The target was an aldose dehydrogenase family protein from Alcaligenaceae, possibly a single domain of it. Its site comprised a largely hydrophobic β-strand, the adjoining loops and nearby helices. All structures and binding effects described here were computed, and none was measured in an experiment.

Target sequence: MLARWSRIDVLVNNAAVVTPGDKVGDLSASHWHQALSINLIGAWLMSKWALAPMRRAGRGVVINVASQLGSVAAVGRGAYGTSKAGLIALARAIAVDHADEGIRAMSLSPGAVLTGRVLRRYGDAEAARQALAPRYPSGRLGEVEEIARTALFLMSKDAAFITGTDVRVDGGYTAV

Starting binder sequence: MKIKVPIKVPKPDGNVSFYLNITFDDDNDEDLEKALKKLEDDDDDDEDNEDQKELAKAIIELLKKQ

Folding the sequences together gives this model.
């Protein structure tokens, strides 16, 4: 039986589910468990798999897509936010544990982003901006490409001294 | 660079889930096109993973421009 040893240079831990809008005291145990299992434990499992070939190669980058809600809270988002805070901590742990093996790890924490889902929820971009943008010092929502450009920068040689940190792309949401 | 972007992951407790991992080499235009097609062809769950697919697509599209 051959080992899993394919080369991998970058892992972007991106999979997630959202939970119902229940307050922490009302959220079911099953939804709590689901958020942690998929958003956090799933990322650890993927990291475990990717780290093996990265450590053999002496290089690699792990990016955990977290959230502004990994650093601050919103009502009804407690399990989601807990899972995303866990991703920030996990990226820091990977960075510290594996830096001497040529591996960098960081979290990437978006604020609200104009996705197809957000556009459908609010009807159009203007409605989404009116509902959400006042919460941001920048006065606007992010675009998916802005998150993607940051991910590309973080995986590049230009970010070689960036590790163990949470890179916030949130229009200043978590700065106030 | 060989890049892996999980869209769906298994639950640790053994519950059945559908896997979609997008893997591509940014030095290979054919790989980038194959990755985009996999994202478009996945109709298993069109709402639960939409944000994740959009980010993966944006990464691939930016890499095509380099």
């Amino acid at each position: 039986m051959l080992a899993r040893w394919s080369r991998i240079d970058v892992l972007v831990n991106n999979a997630a589910v959202v939970t119902p809008g229940d307050k922490v005291g009302d959220l079911s145990a099953s939804h709590w468990h689901q958020a942690l299992s998929i958003n956090l434990i799933g990322a650890w499992l993927m990291s475990k798999w990717a780290l093996a070939p990265m450590r053999r190669a002496g290089r690699g980058v792990v990016i955990n897509v977290a959230s502004q809600l990994g650093s601050v809270a919103a009502v009804g988002r407690g399990a989601y936010g807990t899972s995303k805070a866990g991703l920030i901590a996990l990226a820091r742990a990977i960075a510290v544990d594996h830096a001497d093996e040529g591996i960098r790890a960081m979290s990437l924490s978006p604020g609200a982003v104009l996705t197809g889902r957000v556009l459908r929820r609010y009807g159009d971009a203007e409605a989404a901006r009116q509902a959400l943008a006042p919460r941001y010092p920048s006065g606007r929502l992010g675009e998916v490409e802005e998150i993607a450009r940051t991910a590309l920068f973080l995986m590049s040689k230009d970010a070689a001294f960036i590790t163990g940190t949470d890179v916030r792309v949130d229009g200043g949401y978590t700065a106030v | 660079m060989k890049i892996k972007v999980p869209i769906k992951v298994p639950k640790p407790d053994g519950n059945v889930s559908f896997y979609l991992n997008i893997t591509f080499d940014d030095d290979n235009d054919e790989d980038l096109e194959k990755a985009l097609k996999k994202l478009e062809d996945d109709d298993d769950d069109d709402e639960d993973n939409e944000d994740q697919k959009e980010l993966a697509k944006a990464i691939i599209e930016l890499l095509k421009k380099q």

The 66-residue minibinder began with its first strand paired against target Val10 and Val12. Its second helix offered acidic side chains to target Arg117 and Arg120, and aliphatic ones to target Ile147, Ala148 and Leu152. Each step altered the parent sequence, the best binder so far, which was replaced only when a variant was predicted to improve on it.

## Step 1: Charges and the helix end

The first variant combined p.Lys8Ile, p.Glu50Ala, p.Asp51Glu and p.Leu63Glu. Binder Lys8 had grazed target Ala15, Glu50 and Asp51 had formed salt bridges with target Arg120 and Arg117, respectively, and Leu63 had rested against target Leu152.

The set was predicted to diminish binding sharply, and no reliable complex emerged. Removing a charge partner while placing a carboxylate beside a hydrophobic patch may both have been costly.

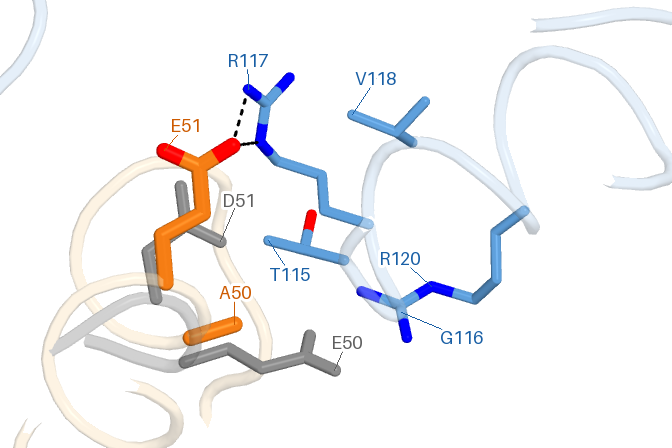
Substitutions p.Asp51Glu and p.Glu50Ala near target Thr115, Arg117 and Arg120, with old side chains gray, new ones orange and target residues blue. Dashes in these pictures mark polar contacts in a single prediction; the description keeps to bonds found in a majority of the models.

## Step 2: The strand pairing

This step introduced p.Lys4Glu, p.Val5Ile, p.Pro6Val and p.Ser17Tyr. Binder Lys4 and Val5 had lain along target Val10 to Asn14, and Pro6 had touched target Leu11 and Met46 while bonding to the Ala15 backbone. Binder Ser17 had no lasting contact.

The variant was expected to be a stronger binder and became the parent sequence. In a shifted pose, binder Val6 made backbone hydrogen bonds with target Val12, Asn14 and Ala15, Glu4 and Ile5 stayed along the strand, and Tyr17 remained free. Valine supplies the amide hydrogen that proline lacks and suits β-structure, a plausible explanation, although it was not tested alone.

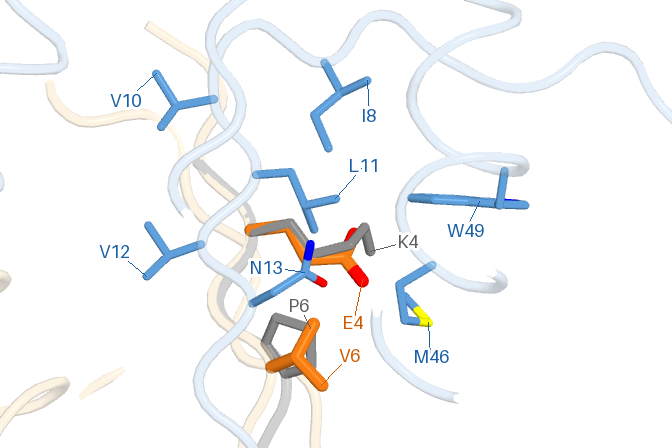
Substitutions p.Lys4Glu and p.Pro6Val beside target Val10, Leu11, Val12 and Met46.

## Step 3: Strand, loop and helix

Next came p.Val6Glu, p.Pro12Leu, p.Asp48Leu and p.Leu55Phe. Binder Val6 had met target Met46, Pro12 target Ser37, and Leu55 target Ile147 and Ala148, while Asp48 had skimmed target Ala16 and Val17.

A far weaker binder was expected, with no dependable placement on the target. A charge in the nonpolar setting of binder position 6 was one likely liability.

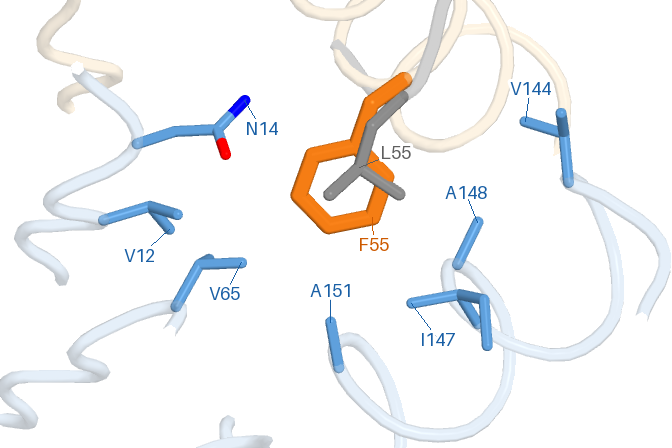
Substitution p.Leu55Phe among target Val65, Ile147, Ala148 and Ala151.

## Step 4: Both ends of the interface

Here p.Ile3Lys, p.Lys11Arg and p.Glu47Val accompanied p.Leu55Phe. Binder Ile3 had contacted target Val10, Lys11 target Ile38, and Leu55 target Ile147 and Ala148; Glu47 had paired with target Arg120.

Together they were predicted to diminish binding greatly. Binder Phe55 reached additional residues, but Lys3 and Arg11 found no stable partners and Val47 only brushed target Arg117. The pose moved and the binder's N-terminus let go of target Asp9 and Met155, suggesting that the strand had frayed.

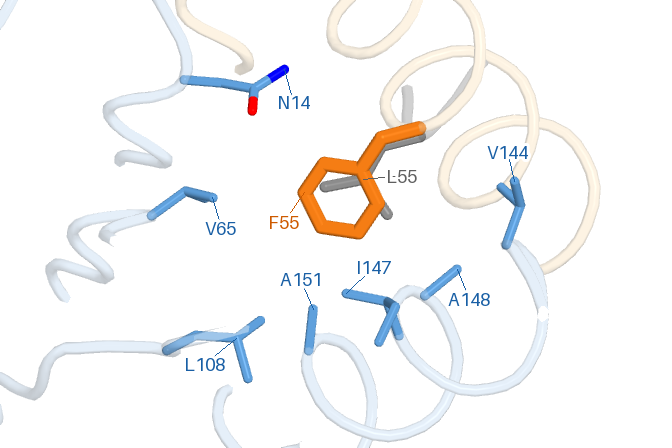
Substitution p.Leu55Phe near target Asn14, Val65, Leu108 and Ile147.

## Step 5: Position 55

The substitution p.Leu55Phe was then made alone, replacing the helix leucine that sat against target Ile147 and Ala148.

Binding was predicted to be essentially unchanged, and the parent sequence stayed. The ring additionally reached target Asn14, Val65 and Ala151, but binder Ile59 lost target Ala151 and Glu47 lost its salt bridge. Gains and losses apparently balanced, so the declines in steps 3 and 4 probably owed more to the accompanying substitutions.

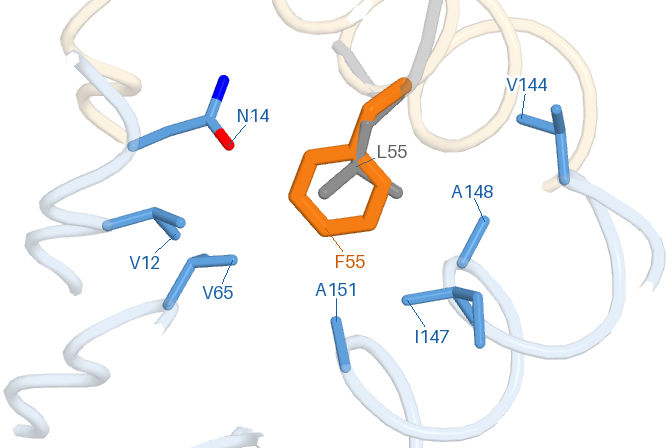
Substitution p.Leu55Phe with target Val12, Asn14, Val65, Ile147 and Ala151.

## Step 6: The two strands

This variant carried p.Glu4Lys, p.Val6Leu, p.Tyr17Ser and p.Asn21Pro. Binder Glu4 and Val6 had paired with the target backbone between Val10 and Ala15. Binder Tyr17 had been unengaged, and Asn21 had just reached target Met46.

It was expected to bind much more weakly. The strand slipped in register: binder Leu6 now bonded to target Val10 and Val12, and Lys4 lay near the like charge of target Arg7. Binder Pro21 met target Trp5, while Ser17 stayed free. The slip displaced the binder's N-terminal contacts, probably explaining the loss.

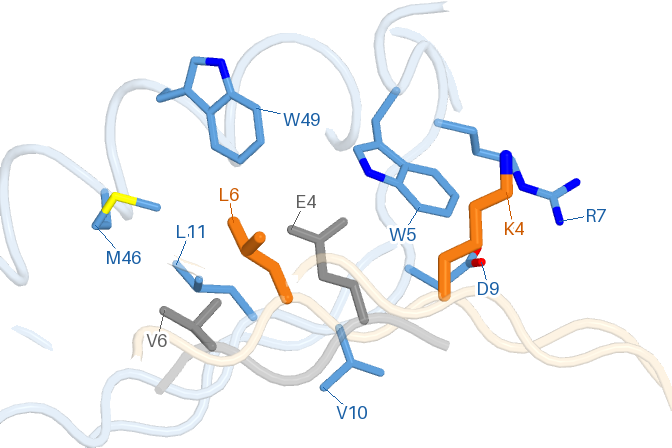
Substitutions p.Val6Leu and p.Glu4Lys near target Trp5, Arg7, Val10 and Met46, with the old binder superposed on the new pose.

## Step 7: Terminus, loop and helix

The substitutions were p.Met1Leu, p.Lys11Phe, p.Glu47Asp and p.Gln52Asp. Binder Met1 had leaned on target Asp9 and Met155, Lys11 had touched target Ile38, Glu47 had paired with target Arg120, and Gln52 had hydrogen-bonded to target Asn14.

The combination was predicted to diminish binding severely, leaving no trustworthy pose. A shorter, charged side chain at binder position 52 may have fitted the target loop poorly, but the cause remained unresolved.

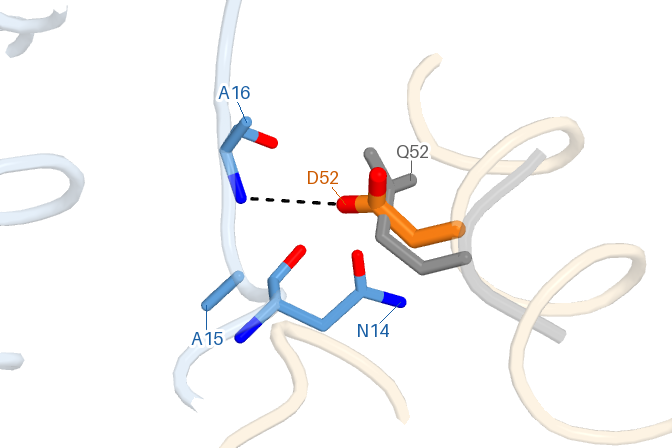
Substitution p.Gln52Asp facing target Asn14, Ala15 and Ala16.

## Step 8: Positions 6, 12, 13 and 50

In this step p.Val6Leu joined p.Pro12Gly, p.Asp13Gln and p.Glu50Leu. Binder Val6 had paired with the target strand, Pro12 had met target Ser37, Asp13 had been free, and Glu50 had bridged to target Arg120.

The result was expected to be a much weaker binder. It docked differently: binder Leu6 touched target Met46 and Trp49 without backbone pairing, and Leu50 moved to target Pro110, Val113 and Ile147. Losing both the pairing and the salt bridge probably undermined the original arrangement.

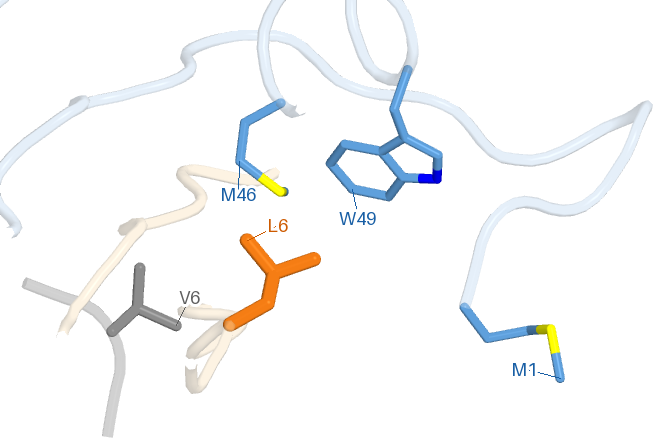
Substitution p.Val6Leu near target Met1, Met46 and Trp49, with the old binder overlaid on the new pose.

## Step 9: The first residue

A single substitution, p.Met1Pro, replaced the binder methionine that lay against target Asp9 and Met155.

This was predicted to diminish binding. Proline made no persistent contact, the pose shifted, and binder Lys2 lost its backbone hydrogen bonds to target Asp9 and Val10. The long, flexible methionine seemed to hold the end of the strand in place.

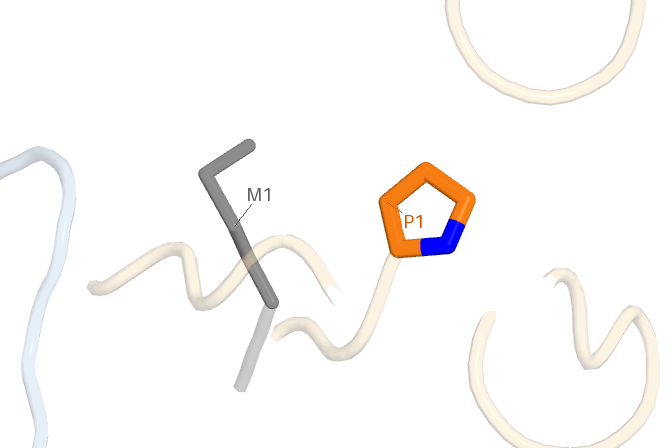
Substitution p.Met1Pro, with the old binder superposed on the new pose and no target residue near enough to draw.

## Step 10: Positions 4, 5, 25 and 58

The next set comprised p.Glu4Asp, p.Ile5Arg, p.Asp25Leu and p.Ala58Val. Binder Glu4 and Ile5 had lined target Val10 to Val12, Asp25 had paired with target Arg7, and Ala58 had lightly touched target Val144 and Ala148.

Predicted binding was greatly diminished. In a different pose, binder Val58 nestled against target Val144, Glu145 and Ala148, but the other new residues were disengaged. Aspartate favors strands poorly and arginine was an unlikely partner for target Val12, so either may have disrupted the pairing.

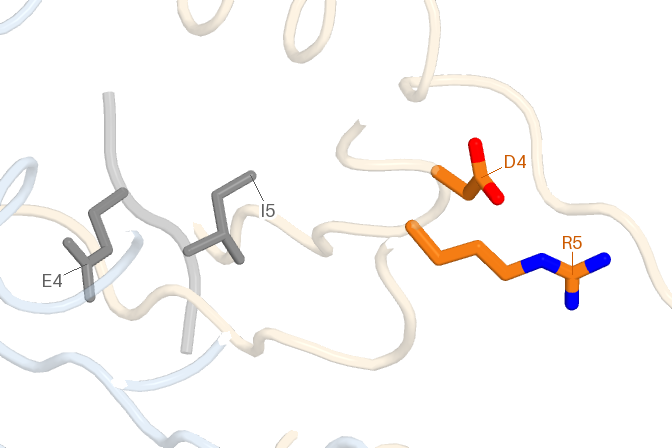
Substitutions p.Glu4Asp and p.Ile5Arg, with the old binder overlaid on the new pose and no target residue within drawing range.

## Step 11: Positions 1, 3, 21 and 59

This variant combined p.Met1Lys, p.Ile3Val, p.Asn21Ile and p.Ile59Leu. Binder Met1 had contacted target Asp9 and Met155, Ile3 target Val10, and Ile59 target Ala148, Ala151 and Leu152; Asn21 had grazed target Met46.

It was expected to be a weaker binder. As the pose shifted, binder Ile21 found target Trp5, Ile8 and Trp49, and Leu59 touched target Leu152 and Met155. However, binder Lys1 and Val3 detached and Lys2 lost its backbone bonds. As in step 9, new contacts apparently could not repay a loosened N-terminus.

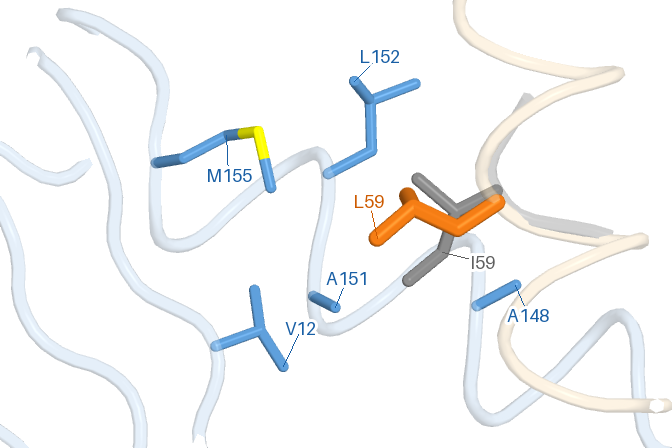
Substitution p.Ile59Leu near target Ala148, Ala151, Leu152 and Met155.

## Step 12: Acidic residues and position 63

Here p.Asp25Asn, p.Glu47Gln and p.Glu50Ala came with p.Leu63Trp. Binder Asp25 had formed a salt bridge with target Arg7, and Glu47 and Glu50 with target Arg120. Binder Leu63 had met target Leu152.

These substitutions were predicted to diminish binding. The neutral replacements gave up those salt bridges, and binder Trp63 reached nothing beyond target Leu152. Lost charge complementarity was the likeliest reason.

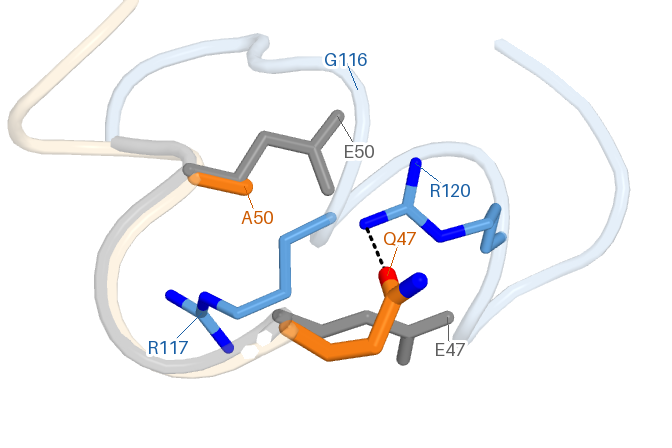
Substitutions p.Glu50Ala and p.Glu47Gln opposite target Gly116, Arg117 and Arg120.

## Step 13: Phenylalanines and an aspartate

The step introduced p.Pro12Phe, p.Tyr17Phe, p.Glu47Asp and p.Gln52Phe. Binder Pro12 had touched target Ser37, Tyr17 had lacked a partner, Glu47 had bridged to target Arg120, and Gln52 had bonded to target Asn14.

A far weaker binder was expected, and its position on the target was uncertain. A bulky ring at binder position 52 might have crowded the target loop, though no contacts were available to confirm this.

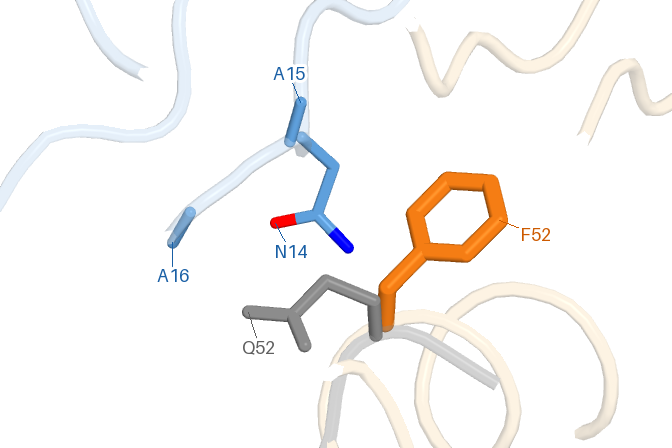
Substitution p.Gln52Phe beside target Asn14, Ala15 and Ala16.

## Step 14: Side-chain size

This set consisted of p.Ile5Leu, p.Val9Tyr, p.Glu50Asp and p.Leu62Ala. Binder Ile5 had contacted target Val12, Val9 target Ile38 and Gly42, and Glu50 target Gly116 and Arg120. Binder Leu62 had spanned target Glu145, Ala148, Arg149 and Leu152.

The variant was predicted to diminish binding markedly. The pose moved, binder Leu5 and Tyr9 disengaged, and Ala62 retained only target Leu152. Since binder Asp50 kept the salt bridge, lost hydrophobic packing seemed the more probable cause.

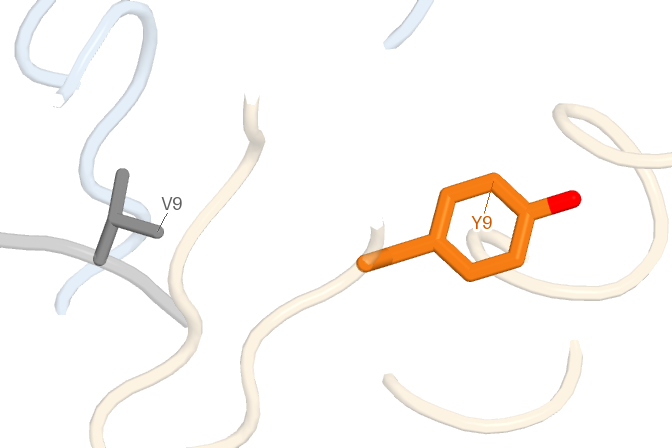
Substitution p.Val9Tyr, with the old binder superposed on the new pose and no target residue close enough to show.

## Step 15: Positions 4, 7, 50 and 63

Next, p.Glu4Asp was combined with p.Ile7Leu, p.Glu50Ala and p.Leu63Gln. Binder Glu4 had paired with target Val10 and Val12, Ile7 had skimmed target Asn14 and Ala15, Glu50 had bridged to target Arg120, and Leu63 had touched target Leu152.

This design was expected to be a much weaker binder. Binder Asp4 preserved the pairing, Leu7 stayed peripheral and Gln63 still met target Leu152, but Ala50 could form no salt bridge. That loss and the added polarity at position 63 may have contributed, although the contacts did not account for so large a drop.

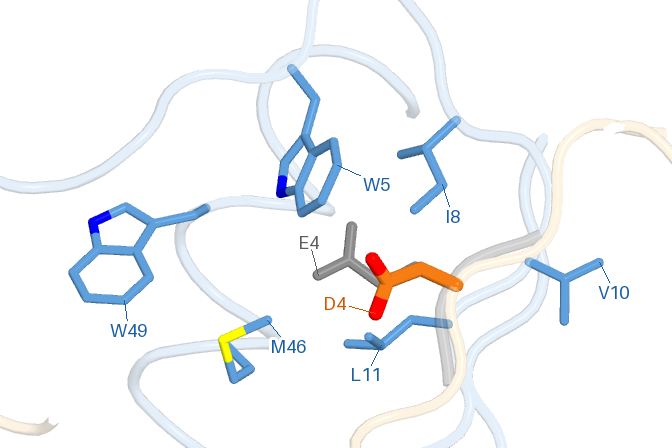
Substitution p.Glu4Asp among target Trp5, Ile8, Val10 and Leu11.

## Step 16: Polar replacements

The substitutions were p.Glu4Asp, p.Val6Ser, p.Lys11Arg and p.Glu50Gln. Binder Glu4 and Val6 had paired with the target strand, Lys11 had contacted target Ile38, and Glu50 had bridged to target Arg120.

Binding was predicted to diminish steeply. In the shifted pose, binder Asp4 paired with target Arg4, Ser6 merely brushed target Trp5, Arg11 was free, and Gln50 kept only target Gly116. Small polar residues at binder positions 4 and 6 probably could not sustain the strand pairing.

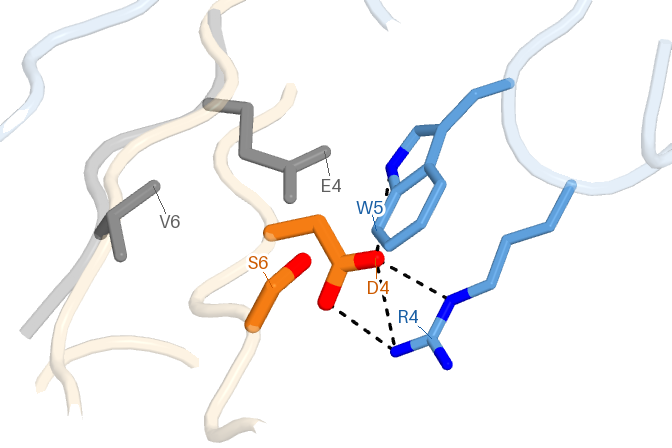
Substitutions p.Glu4Asp and p.Val6Ser near target Arg4 and Trp5, with the old binder overlaid on the new pose.

## Step 17: Positions 2, 23, 46 and 49

This variant carried p.Lys2Ile, p.Thr23Ile, p.Asp46Asn and p.Asn49Ala. Binder Lys2 had lain against target Arg7 and Ile8 while bonding to target Asp9 and Val10. The other residues had no lasting contacts.

The set was predicted to boost binding and became the parent sequence. Binder Ile2 preserved the backbone bonds, and both it and Ile23 settled against target Trp5, while Asn46 and Ala49 stayed free. Covering the indole and removing a positive charge near target Arg7 plausibly outweighed the loss of binder Glu47's salt bridge, though no substitution was isolated.

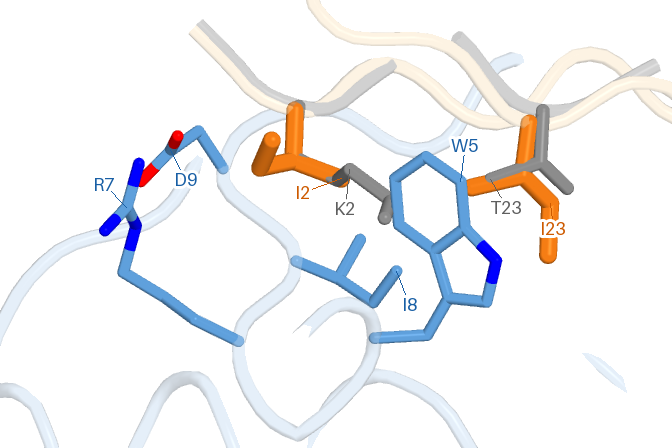
Substitutions p.Lys2Ile and p.Thr23Ile around target Trp5, Arg7, Ile8 and Asp9.

## Step 18: Position 8

The lone substitution p.Lys8Ala shortened a binder strand residue that had only grazed target Ala15.

The variant was expected to be a stronger binder and was retained. Binder Ala8 sat directly against target Ala15, Asn15 gained a hydrogen bond to target Gln34, and Tyr17 reached target Val17 and Gln34, while Val9 and Pro12 lost their contacts. The small side chain probably allowed a closer fit, letting the second strand engage.

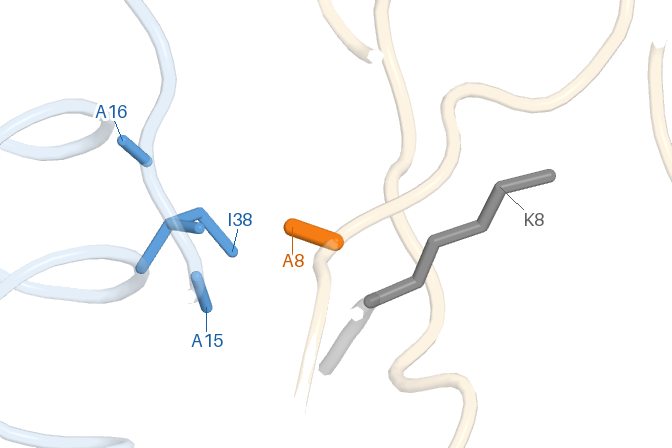
Substitution p.Lys8Ala near target Ala15, Ala16 and Ile38.

## The resulting binder

The best design carried the substitutions of steps 2, 17 and 18. It was expected to be a far stronger binder than the starting sequence, with a confidently modelled interface.

Final binder sequence: MIIEIVIAVPKPDGNVYFYLNIIFDDDNDEDLEKALKKLEDDDDDNEDAEDQKELAKAIIELLKKQ

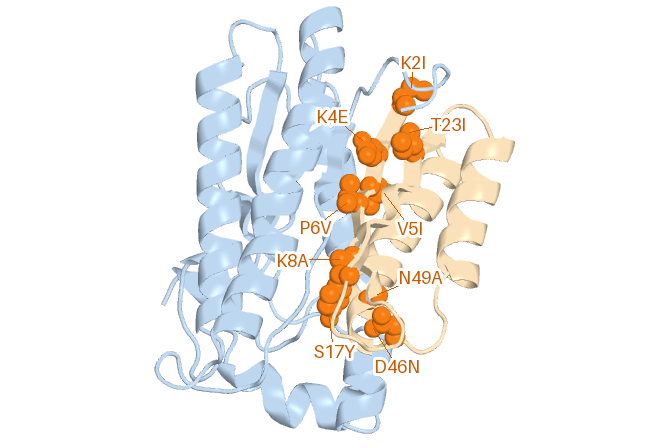
The whole final complex, with the target pale blue, the binder pale orange and side chains that differ from the start as orange spheres.

## What the predictions favored

The predictions favored continuous backbone pairing between binder residues 2 to 6 and target Asp9 to Ala15, with Met1 holding the end and β-branched residues at positions 2, 3, 5 and 6. They also favored a small residue at binder position 8 and hydrophobic cover for target Trp5 from Ile2 and Ile23. Binder Tyr17 and Tyr19 supplied aromatic surface around target Ile38.

On the second helix, the favored designs kept acidic Glu50 and Asp51 opposite target Arg120 and Arg117, Gln52 bonded to target Asn14, and Glu54 beside target Thr115 and Gly116. Binder Leu55, Ile59, Leu62 and Leu63 covered the target helix around Ala148 and Leu152; phenylalanine at position 55 was tolerated without predicted benefit.

The predictions argued against proline at binder position 1 and, less directly because these changes came in groups, against charged or small polar residues at positions 3, 5 and 6, neutralizing position 50, replacing Gln52, or trimming the helix's hydrophobic face.